The target is an ABM domain-containing protein from a Chloroflexota bacterium.

Target sequence: MIVRALRLRVARPRVATFNALMRRQLALMREQPGLIYVRLARRILGDGGEEAILFEEWADADSLYAWVGPRLTEPRLVAGARELTEEIAVAHYEMLPEEGERDDAVDDQLPADVATPEFEGRAPGG

Starting nanobody sequence: QVQLVESGGGLVQAGGSLRLSCAASGITLSKYITAWYRQDPGKQRALVARIETSGKTYYDDSVKGRFTISRDNAKNTVHLQMNSLKPEDTAVYYCNAVNLLRIASYWGQGTQVTVSS

The two are predicted to dock like this:
């Protein structure tokens, strides 16, 4: 699984319109093949503007490529939404496997030279 | 530095064939999703064919059965075999290579394909 995150900044006068367009964005994206999960989160800034994160979880790199194509840093947003933003930054992440997922490279196996793990705050970890 | 260099374009009669090549330096193509795009004047580039790191392929419906994308890992090249060419296939063809986790996308400079009737 691959995660695409868009961090967006929106000035106060544009926030209401932006959020309305983003509701349409989420509805459209939920129909996209290979999209597992999509949510919009926000924090309100001191000037009343907002910083939002559009979190997109895709089944594989191919599904994400079908959505965005080769211009990886260009946001794919409904018409009008991009023009309401002051900033957009795009990042991609590999979703690490969980218990029960098929991946032999899972980090649940400790190297032989590593001591039994403990939570921080009892002894210095390495 | 990364370079993609296309070759093999030119003028061909309808019904003919061309083989496009994309030679890469500075990256290992087998670790990239690679693709051929076409561009018509005044339009955005459109996907023609792609080959994934696994070797799985995808074709636009308009070229399916006529075009074949392939990758030669030893020569670090990607090819587009274009058969049964039609005047509609006339365009500039671009090689593209992407790695989604690195947010890396590279383009060649393009090669002209012209199909005369």
């Amino acid at each position: 699984m691959i995660v695409r995150a868009l961090r967006l900044r929106v000035a106060r006068p544009r926030v209401a319109t932006f959020n309305a367009l983003m509701r349409r964005q989420l509805a459209l994206m939920r129909e996209q093949p290979g999209l597992i999960y999509v949510r919009l989160a926000r924090r309100i800034l001191g000037d009343g503007g907002e910083e939002a994160i559009l979190f997109e979880e895709w089944a594989d790199a191919d599904s994400l490529y079908a959505w965005v194509g080769p211009r990886l840093t260009e946001p794919r947003l409904v018409a009008g939404a991009r023009e309401l933003t002051e900033e957009i930054a795009v990042a991609h992440y590999e979703m690490l496997p969980e218990e029960g997922e098929r991946d032999d490279a899972v980090d649940d196996q400790l190297p032989a030279d590593v001591a039994t793990p403990e939570f921080e705050g009892r002894a210095p970890g390495g | 530095q990364v370079q993609l260099v296309e070759s093999g374009g030119g003028l061909v009669q309808a019904g003919g064939s061309l083989r496009l090549s994309c030679a890469a330096s500075g990256i290992t193509l087998s670790k990239y999703i690679t693709a051929w795009y076409r561009q018509d004047p005044g339009k955005q580039r459109a996907l023609v064919a792609r080959i994934e790191t696994s070797g799985k392929t995808y074709y636009d419906d308009s070229v399916k059965g006529r075009f074949t994308i392939s990758r030669d890992n030893a020569k670090n090249t990607v090819h587009l075999q274009m058969n049964s060419l039609k005047p509609e296939d006339t365009a500039v063809y671009y090689c593209n290579a992407v790695n989604l986790l690195r947010i890396a996308s590279y383009w060649g400079q393009g090669t002209q394909v012209t199909v005369s009737s």

All structures and binding outcomes here are computational predictions, and none has been measured.

The first variant was L101M, in the nanobody's CDR3 (numbered sequentially along the chain). Leu101 lay against the target's strand residues Ile2, Tyr93 and Glu94. Our model suggested that the mutation did not affect recognition of the target. Methionine reached the same residues, apparently an even trade between similarly sized hydrophobic side chains, and leucine stayed.

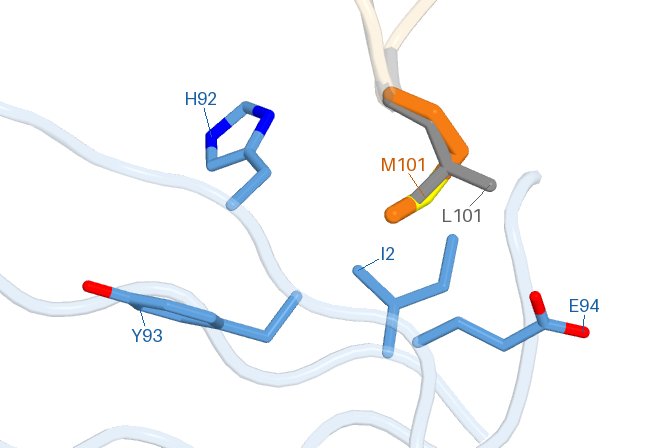
L101M beside target Ile2, His92, Tyr93 and Glu94, with the old side chain in gray, the new one in orange and the target's residues in blue. The close-ups each come from a single predicted structure, whose polar contacts are dashed; only those that persist from model to model count as bonds in the text.

I103S shortened a CDR3 side chain that rested on target Leu72, Ala91 and His92. Predicted binding came out about equal to that of the starting design. Serine only grazed the target around Thr73 and Val90 to His92, so the isoleucine's packing had probably contributed little. The mutation was not adopted here.

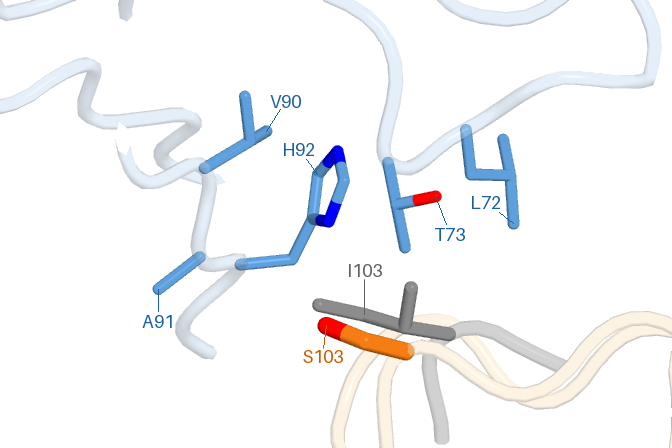
I103S with target Leu72, Thr73, Val90, Ala91 and His92.

S105M replaced a CDR3 serine that hydrogen-bonded to the backbone of target Pro70 and touched Leu72. The model indicated that it might render the binder less potent. No reliable pose emerged, though a long side chain may simply be hard to fit so near the target's loop.

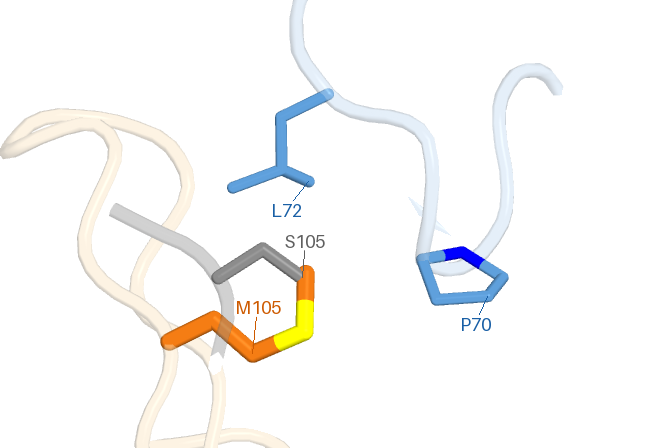
S105M next to target Pro70 and Leu72.

E52K+L100N changed two loops at once. In CDR2, Glu52 sat against the like-charged target Asp62; in CDR3, Leu100 contacted target Ile2, Ala61 and Leu72 and made a backbone hydrogen bond to His92. Our model suggested that the pair hindered recognition, and it could not place the binder with confidence. Lysine should complement Asp62 in charge, so a polar asparagine among hydrophobic neighbors was a natural suspect, but the two effects could not be separated.

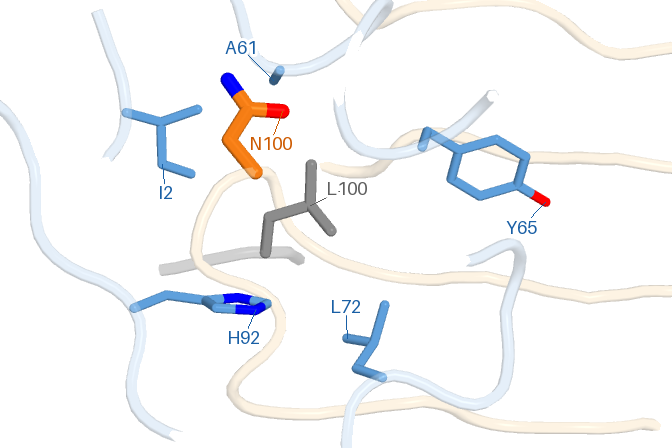
L100N, laid onto the earlier design's pose, among target Ile2, Ala61, Tyr65, Leu72 and His92.

L101F put an aromatic ring where leucine met target Ile2, Tyr93 and Glu94. Computed binding came out weaker than for the starting design, which remained the best so far. There was no dependable pose to inspect. Since methionine had been tolerated, the ring was perhaps too broad or rigid for this surface.

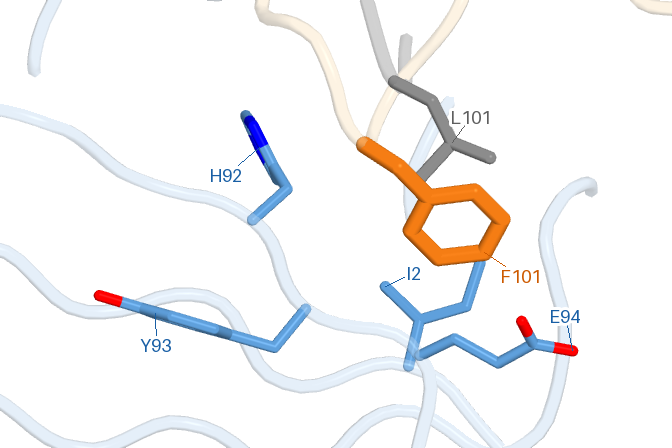
L101F with target Ile2, His92, Tyr93 and Glu94.

L100F+I103S altered the leucine lying among target Ile2, Ala61, Leu72 and His92, together with the isoleucine on Leu72, Ala91 and His92. The prediction was that this might make the binder far more potent, and it became the best design so far. Phe100 lost the backbone hydrogen bond but kept the leucine's neighbors and added Leu64, Tyr65 and Val68 on the target's helix, while Ser103 just brushed Leu72. As I103S alone had been neutral, the gain most likely came from the ring filling a hydrophobic pocket between helix, loop and strand.

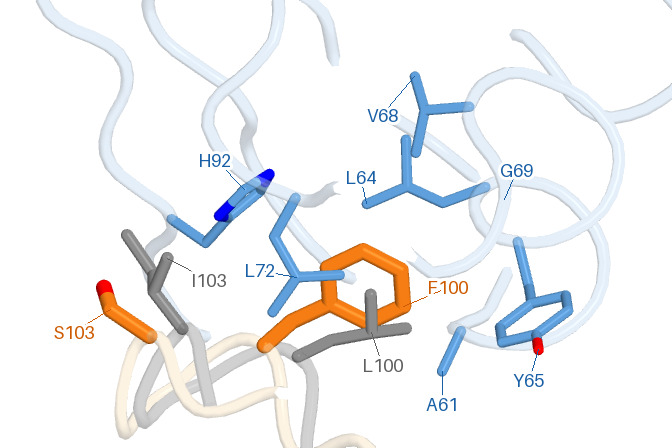
L100F+I103S with target Ala61, Leu64, Tyr65, Val68, Leu72 and His92.

F100Y+L101I added a hydroxyl to that ring and reshaped the adjacent leucine, which now touched only target Tyr93 and Glu94. Our model suggested that the pair enhanced recognition, and both mutations were carried forward. Tyr100 gave up Ile2 and Ala61 but hydrogen-bonded to the backbone of target Gly69, and Ile101 picked up Ile2. Elsewhere, the binder's Asn96 lost a hydrogen bond to Tyr65, and its Val98 drew away from Leu72. Either mutation could have supplied the gain.

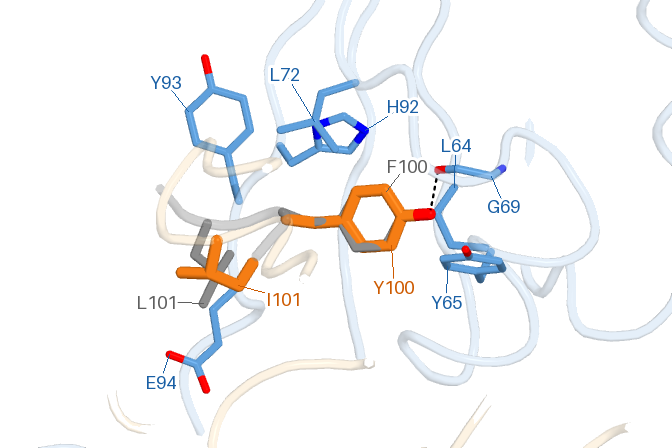
F100Y+L101I with target Leu64, Tyr65, Gly69, Leu72, Tyr93 and Glu94.

N99V+Y100H replaced a CDR3 asparagine that scarcely reached target Leu72, along with the tyrosine seated against Leu64, Tyr65, Val68, Leu72 and His92. Predicted binding came out far weaker than for the best design so far, with no trustworthy pose. The smaller, more polar histidine plausibly suited the pocket poorly, although the valine might also have disturbed the binder's loop.

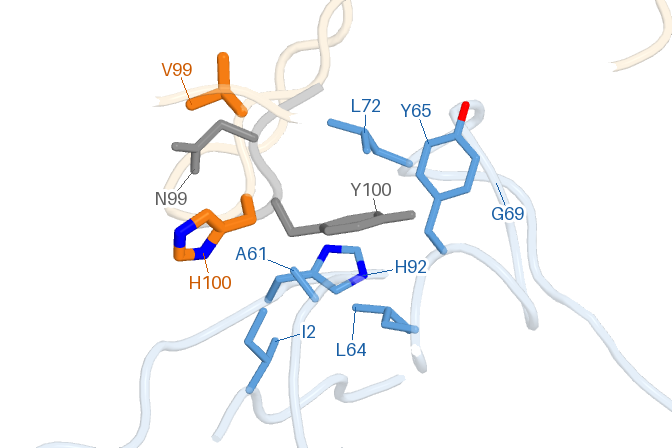
N99V+Y100H, laid onto the earlier design's pose, near target Leu64, Tyr65, Gly69, Leu72 and His92.

R50L+Y100V exchanged the same tyrosine and a CDR2 arginine that, in this design, formed a salt bridge with target Asp62 and leaned on Tyr65. By the model's estimate, the pair might leave the binder far less potent. Leu50 kept Tyr65 but could not pair with Asp62, and Val100 reached only Ala61 and His92. The binder's Asn96 and Val98 regained their earlier contacts, while Ser105 left Leu72. The underfilled pocket and the missing salt bridge may both have mattered.

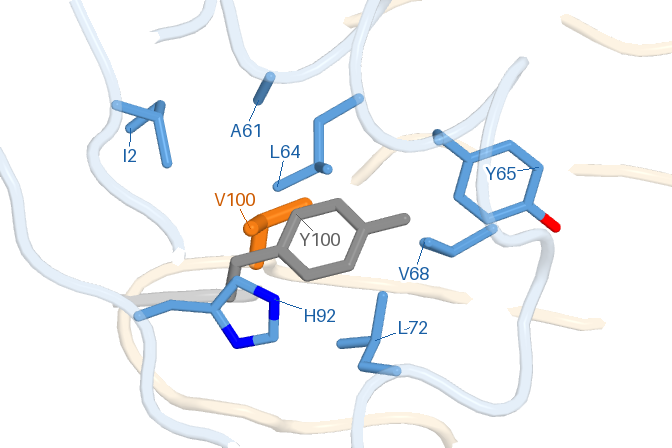
Y100V with target Ala61, Leu64, Tyr65, Val68, Leu72 and His92.

E52G removed the CDR2 carboxylate that pressed against target Asp62. Our model suggested that this enhanced recognition, making it the best design so far. Glycine hardly touched Asp62, so the benefit presumably came from relieving charge repulsion, crowding or both.

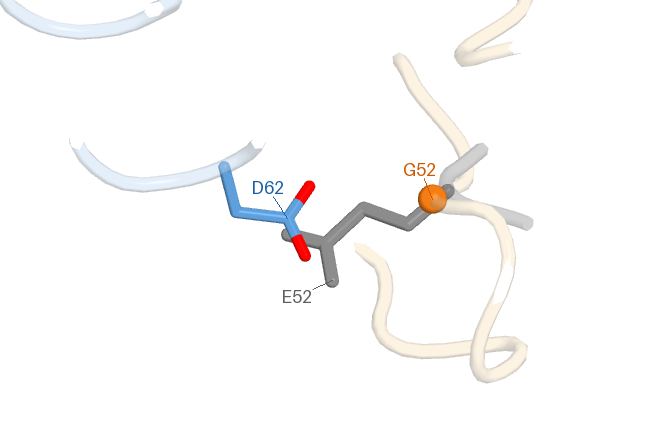
E52G opposite target Asp62.

S105G took away the serine side chain at the target's loop, where the residue hydrogen-bonded to Pro70 and contacted Leu72. Modelled binding came out about equal to that of the best design so far, and serine was retained. Glycine made only glancing contact with Leu72. The hydrogen bond therefore seemed dispensable, which pointed to bulk as the trouble with methionine earlier.

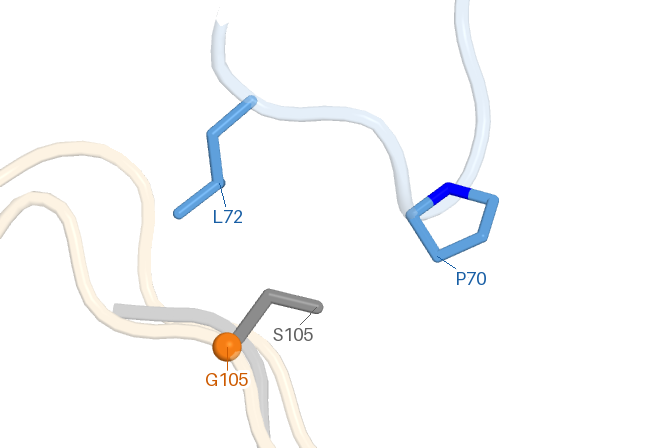
S105G beside target Pro70 and Leu72.

I101V trimmed a carbon from the side chain lying on target Ile2, Tyr93 and Glu94. The calculation indicated that the binder might remain equally potent, and isoleucine stayed. Valine kept only Glu94, suggesting that the other contacts counted for little and that this position accepted a range of aliphatic residues.

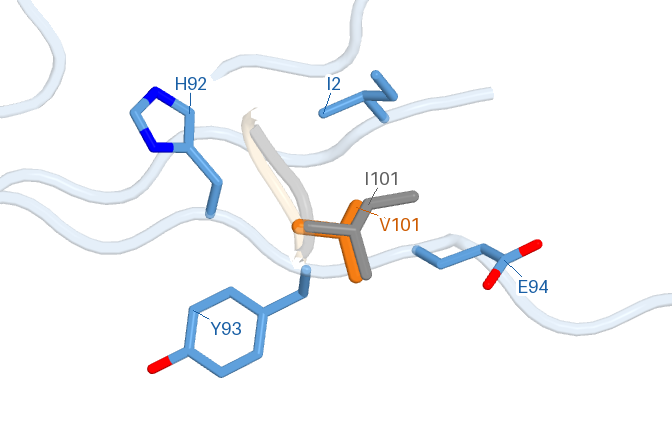
I101V with target Ile2, His92, Tyr93 and Glu94.

G52L introduced an uncharged side chain where glycine had left space beside target Asp62. Our model suggested that it hindered recognition. Leu52 lay against Asp62, and the binder's Arg50 recovered a salt bridge to that aspartate, evidently without compensating. A hydrophobic group may have crowded the carboxylate or shielded it from water, so losing the negative charge was probably only part of glycine's advantage.

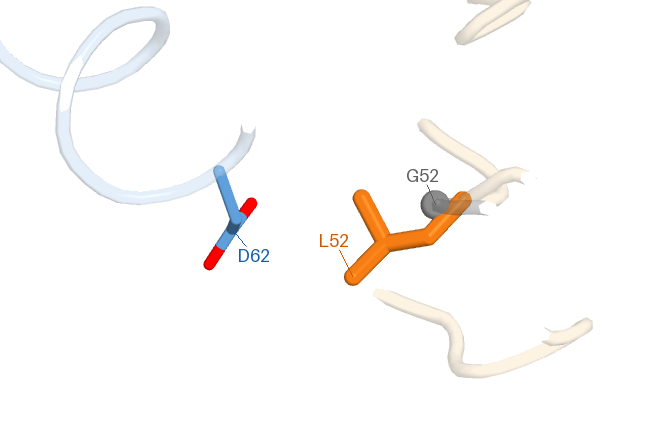
G52L opposite target Asp62.

Y100P replaced the tyrosine that filled the pocket and hydrogen-bonded to target Gly69. Predicted binding came out far weaker than for the best design so far. Proline still touched Leu64, Leu72 and His92 but lost Tyr65, Val68 and Gly69, and the binder's Asn96, Val98 and Ser105 shifted their contacts as in the Val100 variant. It was probably too short for the pocket, and its constrained backbone may also have strained CDR3.

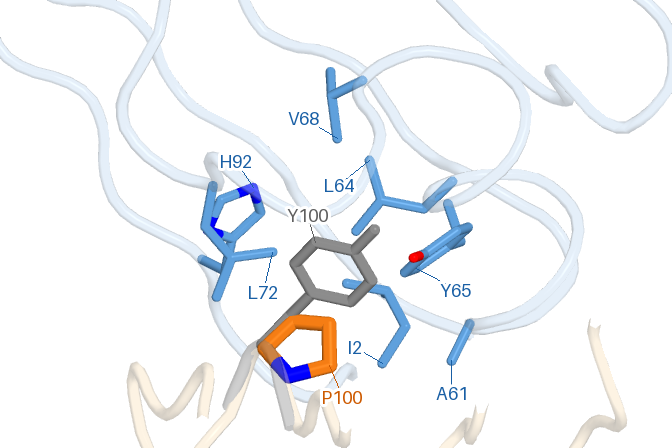
Y100P among target Leu64, Tyr65, Val68, Leu72 and His92.

N96M+S105Y enlarged two CDR3 residues: Asn96, which only skimmed target Tyr65 and Pro70, and Ser105, at Pro70 and Leu72. The model indicated that together they might render the binder far less potent. Yet Met96 packed against Tyr65 and Pro70, Tyr105 against Pro70 and Leu72, and the binder's Val98 regained Leu72, although the serine's hydrogen bond was gone. These contacts did not explain the drop. Excess bulk at position 105 would agree with S105M, but Met96 could have shared the blame.

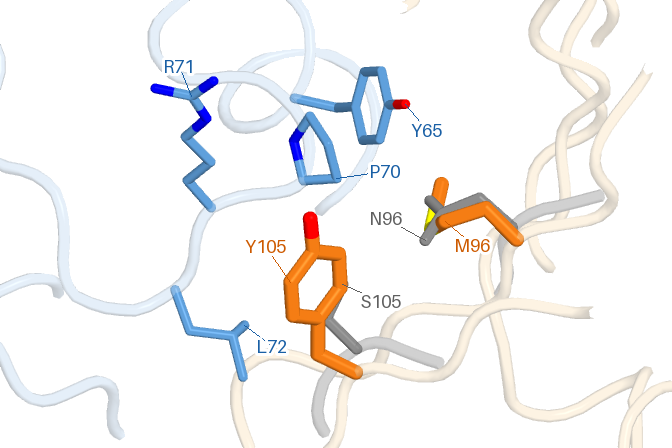
N96M+S105Y with target Tyr65, Pro70, Arg71 and Leu72.

Y100F removed just the hydroxyl from the tyrosine bonded to the backbone of target Gly69. Our model suggested that this did not affect recognition, and tyrosine was kept. Phenylalanine lost that bond but held the other pocket contacts and added Ile2 and Ala61, while the binder's Asn96 and Val98 re-engaged Tyr65 and Leu72, respectively. The ring thus seemed to matter more than the hydroxyl, hinting that Ile101 had contributed to the gain from F100Y+L101I.

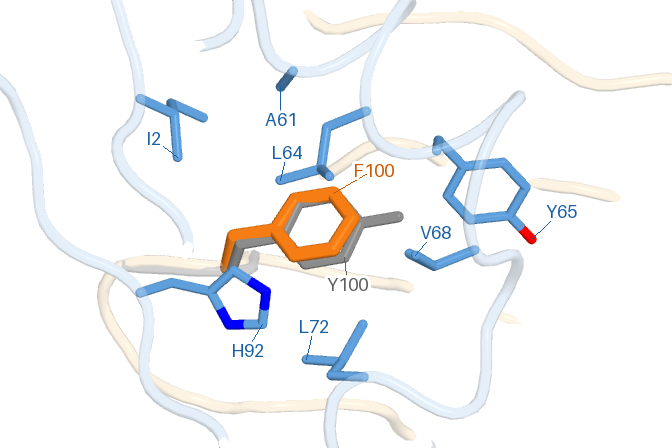
Y100F among target Ile2, Ala61, Leu64, Tyr65, Val68, Leu72 and His92.

The best design overall carried E52G+L100Y+L101I+I103S. It had a confidently modelled interface and was predicted to bind far better than the starting nanobody.

Final sequence: QVQLVESGGGLVQAGGSLRLSCAASGITLSKYITAWYRQDPGKQRALVARIGTSGKTYYDDSVKGRFTISRDNAKNTVHLQMNSLKPEDTAVYYCNAVNYIRSASYWGQGTQVTVSS

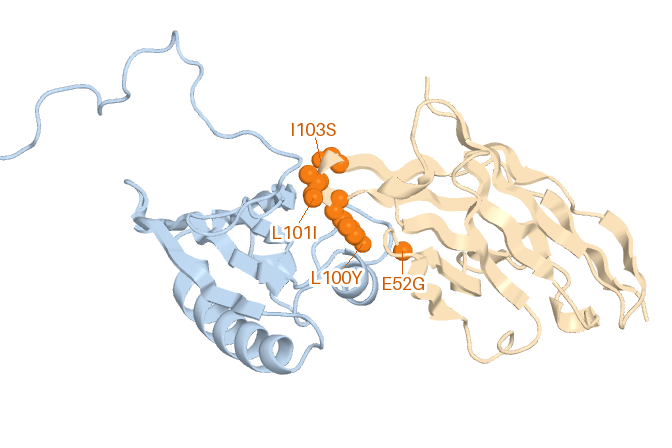
The whole final complex, with the target in pale blue, the binder in pale orange and the side chains that differ from the start as orange spheres.

Above all, the predictions favored a large aromatic residue, tyrosine or phenylalanine, at binder position 100, filling the pocket formed by target Leu64, Tyr65, Val68, Leu72 and His92. Around it, the binder's Ile33, Tyr37, Arg50 and Val98 engaged target Tyr65, and its Tyr37, Val98 and Trp107 covered Pro70, though none of these was varied alone. The model preferred a modest aliphatic side chain at position 101 against the target's strands, glycine at 52 opposite Asp62, and serine or glycine at 105 by the loop; position 103 tolerated either isoleucine or serine. It argued against an acidic or bulky hydrophobic residue facing Asp62, phenylalanine at 101 and large side chains at 105. Every variant with a smaller or more polar replacement at position 100 was also predicted to bind worse, although only proline was tried there on its own.